# Substitutions in a minibinder against a bacterial nucleotidyltransferase

The starting design was a 63-residue minibinder with three helices, modelled against a bacterial nucleotidyltransferase.

Target sequence: MIDALDIDLAPVVAEQPDPVLFATVSGAHLYGFPSRDSDVDLRGVHLLPTADLLGLREPAETRSRMWDRDGVEMDLVTHDLRKFVRLMLRRNGYVLEQLLSPLVVHTTDAHRELAALAPGVLTGHHAHHYRGFANTQWRLFAKTGELKPLLYTFRVLLTGIHLMRSGEVQAHLPTLLGEVAEAPGCLPELIAAKTEAEHGAAEVEHARVEADAERLHGLLDEAQAASALPDMASAHDALHDLVVRVRLDG

Starting design: SKEEEALEDLLNSDIKSDFELFKIQLREMEKDYPELFNEEMKDKIKKLLKELEEEEEEEEKEN

A model of the two together, with the target as the first chain:
């Protein structure tokens, strides 16, 4: 829940220039280690007018805005439906986390239909997304010593491992600690430290967390190799039909 | 600074071959280190993203 914000997010959605098919909260609030200063990361899907897509202009398919509201940094990103579905079909774990986030600000029938089709886009190759995300966040941690990229590193590795093993997209780190027995033992303390301050150094033994990260990378490789997830998405045609129908009805 | 080095590492990394993941990482860095994203850096990144997008489009046409 996003009760700690004490801000009604529905007006933000209502102010958007095009219909919004869903908007959810992502980021630290979704991942389970928010602080009082954490940004509100609003993510979702909008529907561009059909006329904008048929003419000679190529409209932007992604809208992005950052602003301050009552002392809280707001970060809104939405994609047009067609762009969002293309991302779903390209092993993009990030948009799946947004689609399936339980922190729902706005929803429509199209949101439920997209969510119902999400299992049909999951493949063993999604491990590449989580591995790549983890590598980038680890390099940032190694350079800066900051807690946030360290937590992101472990969160995405655990999300990937759990996905390969179970087929479930779970972005919430505290939940993952109960689902993945191999989760590093330092994580409860790191989560608590992050809750106290949005930014700051990780108070960790570097060699220990490096060994944990390397172990989890190996575990992700093993989980991918053993995964029951298919090599290819099965939901392409269903998603195509959904995009066409929603576009024509809108 | 260490943060500047981290941004340069990202801009020079092989993650650029996964264009969508690269864009996600850039946005996370912009949110965490906004002072690094001055007008010069924004222009550099805009040019880089345009080049990567054009390369992706050329590959799609060839396949």
């Amino acid at each position: 829940m996003i009760d700690a914000l004490d801000i009604d997010l529905a007006p933000v959605v209502a102010e958007q220039p095009d219909p919004v098919l869903f908007a959810t909260v992502s980021g630290a609030h979704l991942y389970g280690f928010p602080s009082r200063d954490s940004d509100v990361d609003l993510r979702g899907v909008h529907l561009l007018p059909t006329a904008d897509l048929l003419g000679l202009r190529e409209p932007a398919e992604t809208r992005s805005r950052m602003w301050d509201r009552d002392g809280v940094e707001m970060d809104l990103v939405t994609h047009d439906l067609r762009k969002f579905v293309r991302l779903m079909l390209r092993r993009n774990g990030y948009v799946l986390e947004q689609l399936l986030s339980p922190l729902v600000v706005h929803t429509t029938d199209a949101h439920r239909e997209l969510a119902a089709l999400a299992p049909g886009v999951l493949t063993g190759h999604h491990a590449h997304h989580y591995r790549g995300f983890a590598n980038t966040q680890w390099r940032l941690f190694a350079k800066t010593g900051e807690l946030k990229p360290l937590l992101y590193t472990f969160r995405v590795l655990l999300t990937g491992i759990h996905l390969m093993r179970s087929g479930e997209v779970q972005a919430h780190l505290p939940t993952l600690l109960g689902e993945v027995a191999e989760a590093p033992g330092c994580l409860p303390e790191l989560i608590a430290a992050k809750t106290e301050a949005e930014h700051g150094a990780a108070e960790v033994e570097h060699a220990r967390v490096e060994a944990d990260a390397e172990r989890l990378h190996g575990l992700l490789d093993e989980a991918q190799a053993a995964s029951a997830l298919p090599d290819m998405a099965s939901a392409h045609d269903a998603l195509h039909d959904l995009v066409v129908r929603v576009r024509l009805d809108g | 600074s260490k943060e500047e080095e981290a941004l340069e590492d990202l801009l020079n990394s092989d993650i650029k071959s996964d264009f969508e993941l690269f864009k996600i990482q850039l946005r996370e860095m912009e949110k965490d280190y906004p002072e690094l994203f001055n007008e010069e850096m924004k222009d550099k990144i805009k040019k880089l993203l345009k080049e990567l997008e054009e390369e992706e489009e050329e590959e799609e046409k060839e396949n």

All structures were computed, and every statement about binding came from a prediction of interface quality rather than a measurement.

Binder helix 2 formed the center of the interface. Its L21, I24 and Q25 gathered around target F133, while R27 and K31 reached target D75 on a strand. Helix 1 lay against target K143, and helix 3 paired E56 and E60 with target R90. Each candidate was made from and compared with the working design, meaning the best so far. Residues below belong to the binder unless assigned to the target.

(1) D32E/Y33A made binding far less likely, by the model. At the end of helix 2, D32 had formed a salt bridge with target K148, and the adjoining loop residue Y33 had hydrogen-bonded to target E146. The candidate could not be placed reliably. Disturbing either link might explain the loss.

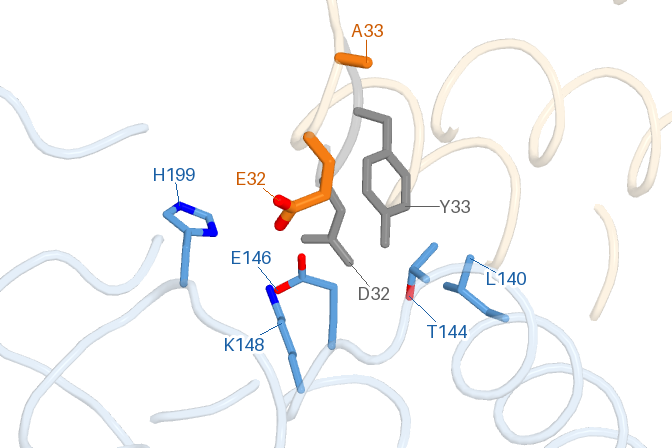
D32E/Y33A is shown near target E146 and K148, with old side chains in gray, new ones in orange and target residues in blue. Throughout, dashed lines are the polar contacts of just the one model drawn; the text counts only contacts that most of the models share.

(2) K23M/R27G, in helix 2, was strongly disfavored by the calculation. K23 had sat near the like-charged target K83, while R27 had paired with target D75 and touched target V77. No dependable pose emerged. Glycine removes those side-chain contacts and tends to loosen helices, which may have outweighed any relief of repulsion.

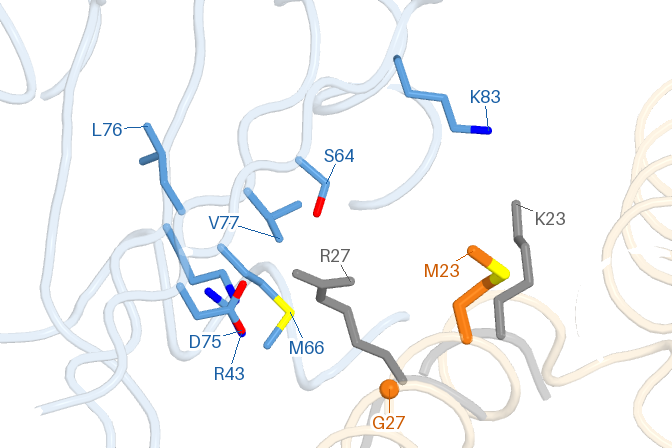
K23M/R27G is shown with target R43, D75, V77 and K83.

(3) Q25L left the modelled interaction about as strong as before. Leucine kept this helix 2 position against target F133 and T136 but gave up the hydrogen bond to target Q137, and I15 gained contact with target G132. The bond appeared dispensable, or was offset by nonpolar packing. The substitution was not kept.

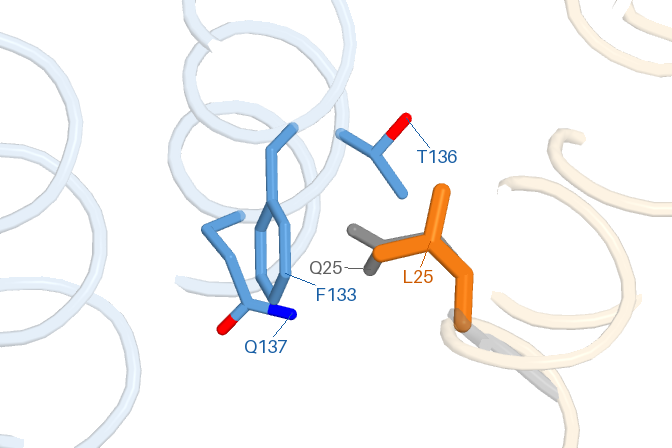
Q25L is shown beside target F133, T136 and Q137.

(4) K61E was neither favored nor disfavored by the calculation and was set aside. Neither side chain, near the end of helix 3, held a steady contact with the target. New contacts elsewhere, including a salt bridge from E28 to target K148, brought no net benefit.

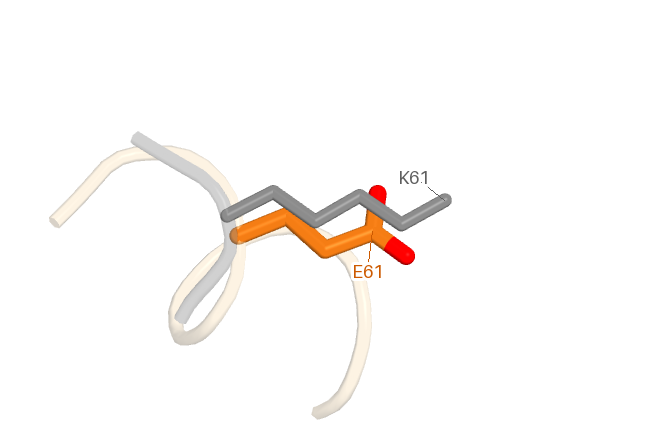
K61E is shown with no target residue close enough to draw.

(5) With E5Y/R27M, the modelled interaction became much weaker. Both substitutions removed a charge used in a salt bridge, from E5 in helix 1 to target K143 and from R27 to target D75. The binder's placement was uncertain, and the effects of the two could not be separated.

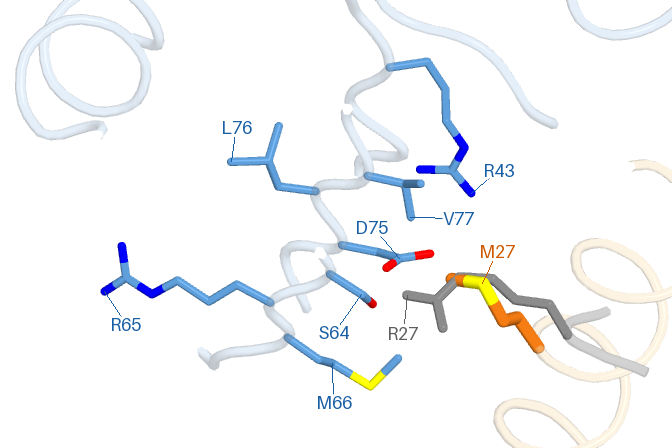
R27M is shown among target R43, M66, D75 and V77.

(6) E56L was about as likely to bind as the working design, by the model, and was not retained. Leucine lost the helix 3 salt bridge to target R90 and found no steady partner. That bridge may have mattered little, or new contacts, such as E28 with target K148, may have compensated.

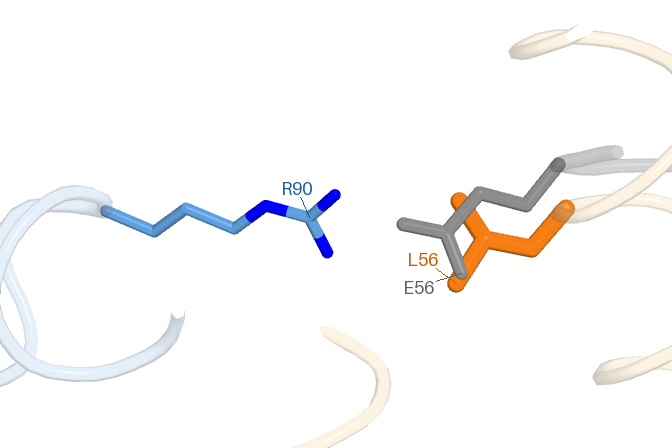
E56L is shown next to target R90.

(7) The calculation disfavored D18S. Neither residue, in the loop before helix 2, made a steady target contact, and the shifts elsewhere did not explain the decline.

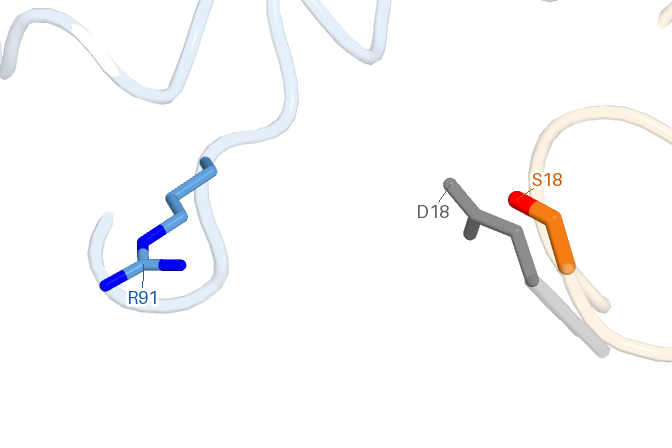
D18S is shown near target R91.

(8) A6E/D9K was far less likely to bind, by the model. In helix 1, A6 had rested against target K143 and D9 had formed a salt bridge with it. No reliable arrangement was found. Lysine at position 9 would plausibly turn attraction into repulsion, although the larger residue at position 6 could also have contributed.

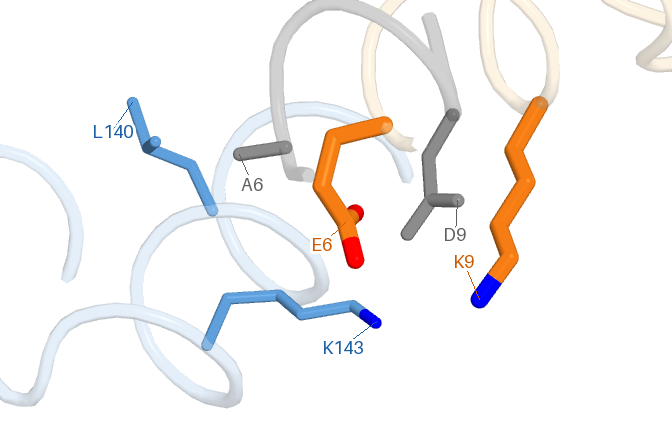
A6E/D9K is laid onto the earlier design's pose beside target L140 and K143.

(9) E30L greatly weakened the modelled interaction. E30, in helix 2, had lain against target M66, and the candidate had no trustworthy pose. Leucine would ordinarily suit a methionine neighbor, so this contact did not account for the result.

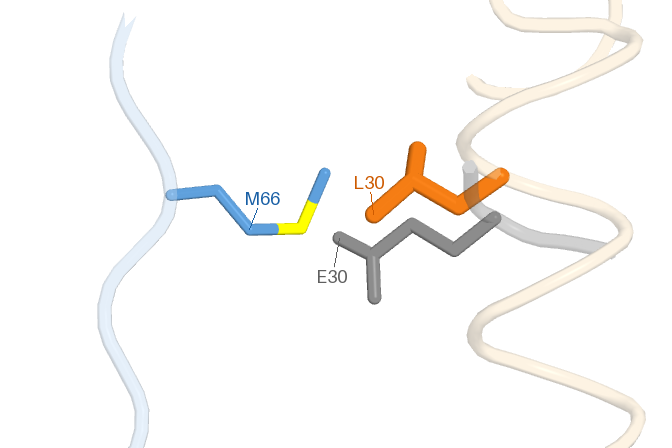
E30L is shown with target M66.

(10) Q25V made no appreciable difference to the modelled interaction and was not adopted. The shorter valine still touched target T136 but no longer reached target F133 or Q137, and E5 lost its salt bridge to target K143. Together with Q25L, this suggested that position 25 did not need a polar side chain.

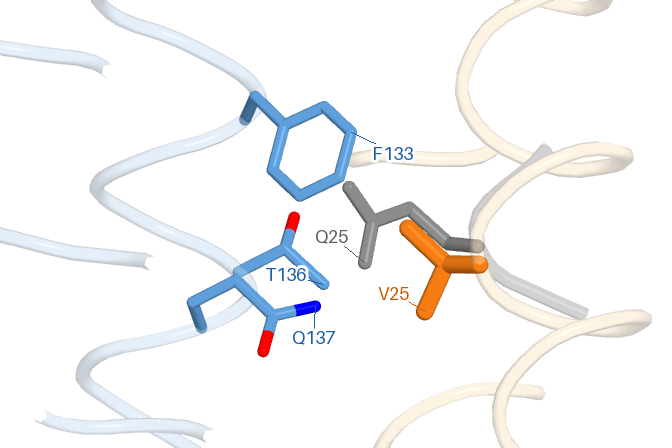
Q25V is shown alongside target F133, T136 and Q137.

(11) The calculation heavily disfavored I15N/R27A. I15, in the first loop, had leaned on target T136, and R27 had reached target D75 and V77. With no credible pose to inspect, either a polar residue at a packing site or the shortening of residue 27 remained a possible cause.

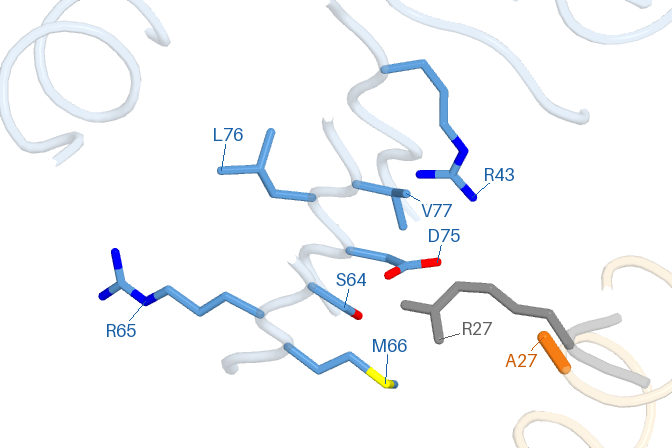
R27A is shown with target R43, M66, D75 and V77.

(12) Y33Q made binding less likely, by the model. Glutamine lost the hydrogen bond to target E146 and held no other steady contact, although E28 gained a salt bridge to target K148. Since glutamine can also donate hydrogen bonds, the reach and rigid ring of tyrosine probably mattered, consistent with candidate 1.

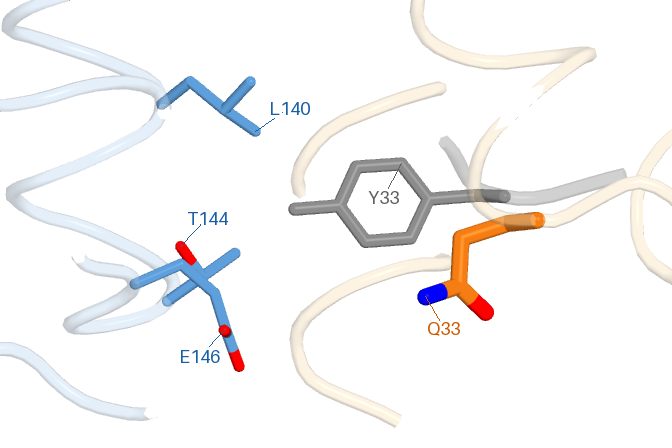
Y33Q is shown near target L140, T144 and E146.

(13) With K23E/R27K, the modelled interaction grew far weaker. In principle, E23 could have attracted target K83 and K27 could have kept the pairing with target D75, but the binder could not be positioned with confidence. Charge alone did not explain this, and neither substitution was tested singly.

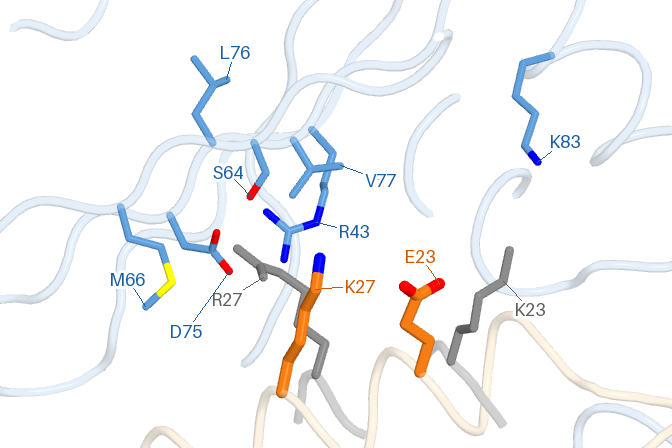
K23E/R27K is shown among target R43, D75, V77 and K83.

(14) A6E alone was disfavored by the calculation. Glutamate kept alanine's contact with target K143, added a salt bridge to it and touched target L140, but E5 lost its own bridge to that lysine. An extra acid may simply have competed for a partner already served by E5 and D9.

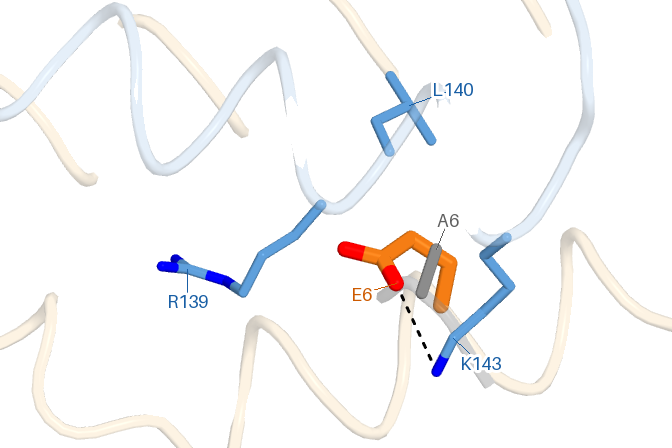
A6E is shown beside target R139, L140 and K143.

(15) E3R made binding far more likely, by the model. E3, in helix 1, had sat close to the like-charged target E146, whereas arginine formed a salt bridge with it. Replacing repulsion with attraction was the likely cause, although D32 also came near target E198 and H199. This candidate replaced the starting sequence as the working design.

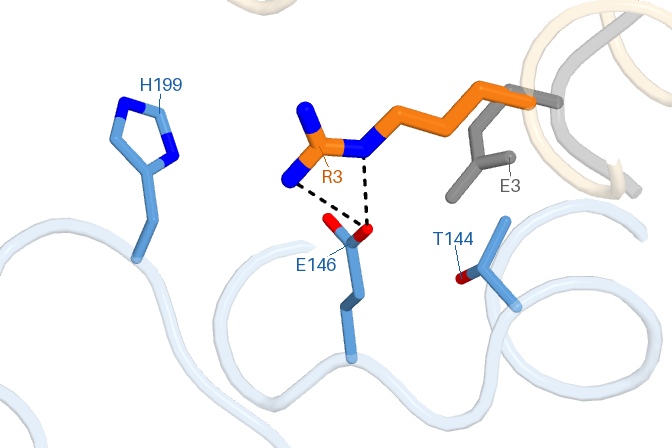
E3R is shown with target T144, E146 and H199.

(16) Adding A6V/E56K left the modelled interaction much weaker. Valine touched target L140 as well as target K143, while E5 lost its packing against that lysine. K56 put a positive charge beside target R90 in place of a salt bridge. Crowding in helix 1, repulsion in helix 3 or both may have been responsible.

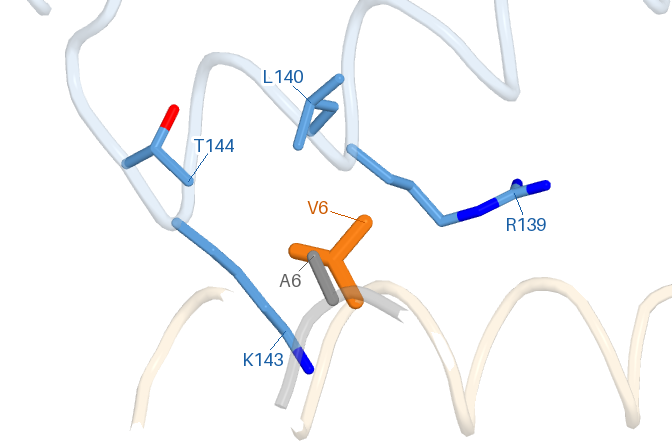
A6V is shown near target R139, L140, K143 and T144.

(17) R27H/E56D was favored by the calculation. Histidine preserved arginine's packing against target M66, D75 and V77, exchanged the salt bridge to target D75 for a hydrogen bond, and removed a like-charge contact with target R43. D56 kept the bridge to target R90. A largely neutral ring may have suited the mixed charges around position 27, but neither substitution could be credited alone. Both joined E3R in the working design.

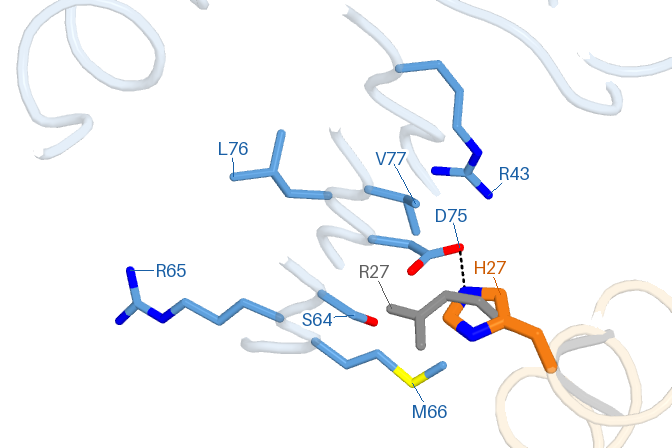
R27H is shown among target R43, M66, D75 and V77.

(18) I15V/E28M left the likelihood of binding about the same, by the model, and was not carried forward. In helix 2, E28 had hydrogen-bonded to target Y94 near the like-charged target D41, whereas methionine lay against target F133 and Y152. The smaller V15 only grazed target T136. Gains and losses may have cancelled.

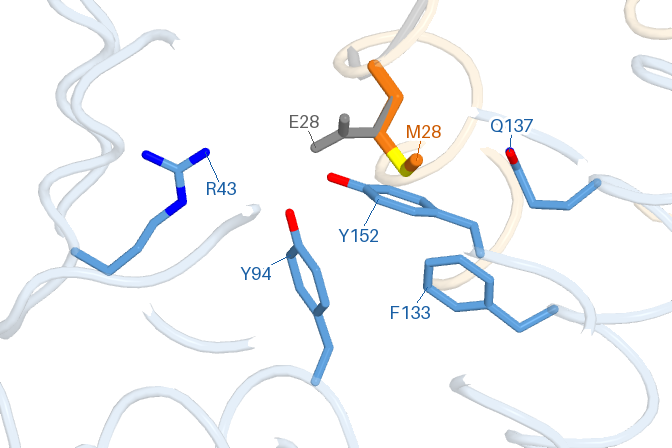
E28M is shown with target Y94, F133 and Y152.

The best design overall was candidate 17, carrying E3R/R27H/E56D. Its interface was predicted with confidence, and by the model it was far more likely to bind than the starting design.

Final design: SKREEALEDLLNSDIKSDFELFKIQLHEMEKDYPELFNEEMKDKIKKLLKELEEEDEEEEKEN

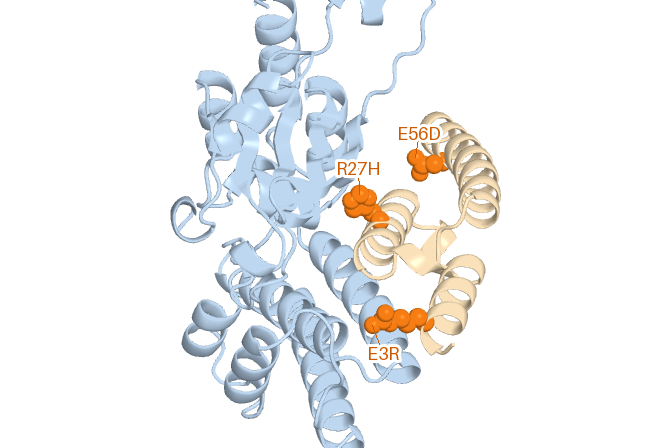
The whole final complex is shown with the target in pale blue, the binder in pale orange and the E3R/R27H/E56D side chains as orange spheres.

The predictions favored a binder that matched the target's local charges around a nonpolar center. The clearest preference was for arginine at position 3, opposite target E146. Helix 1 also presented the acids E5 and D9 to target K143, with a small alanine at position 6. L21 and I24 supplied nonpolar packing around target F133, and E20 and K31 paired with target K83 and D75 respectively, although these four were never varied. Histidine at position 27, facing target D75, was favored together with aspartate at position 56, facing target R90.

The calculation tolerated leucine or valine at position 25, leucine at 56 and glutamate at 61. It favored keeping tyrosine at 33, glutamate at 30 and aspartate at 18, which paired with target R91 in the final model. It argued against enlarging residue 6 and, on evidence from paired substitutions only, against lysine at 9 or 56 and glycine, alanine, methionine or lysine at 27.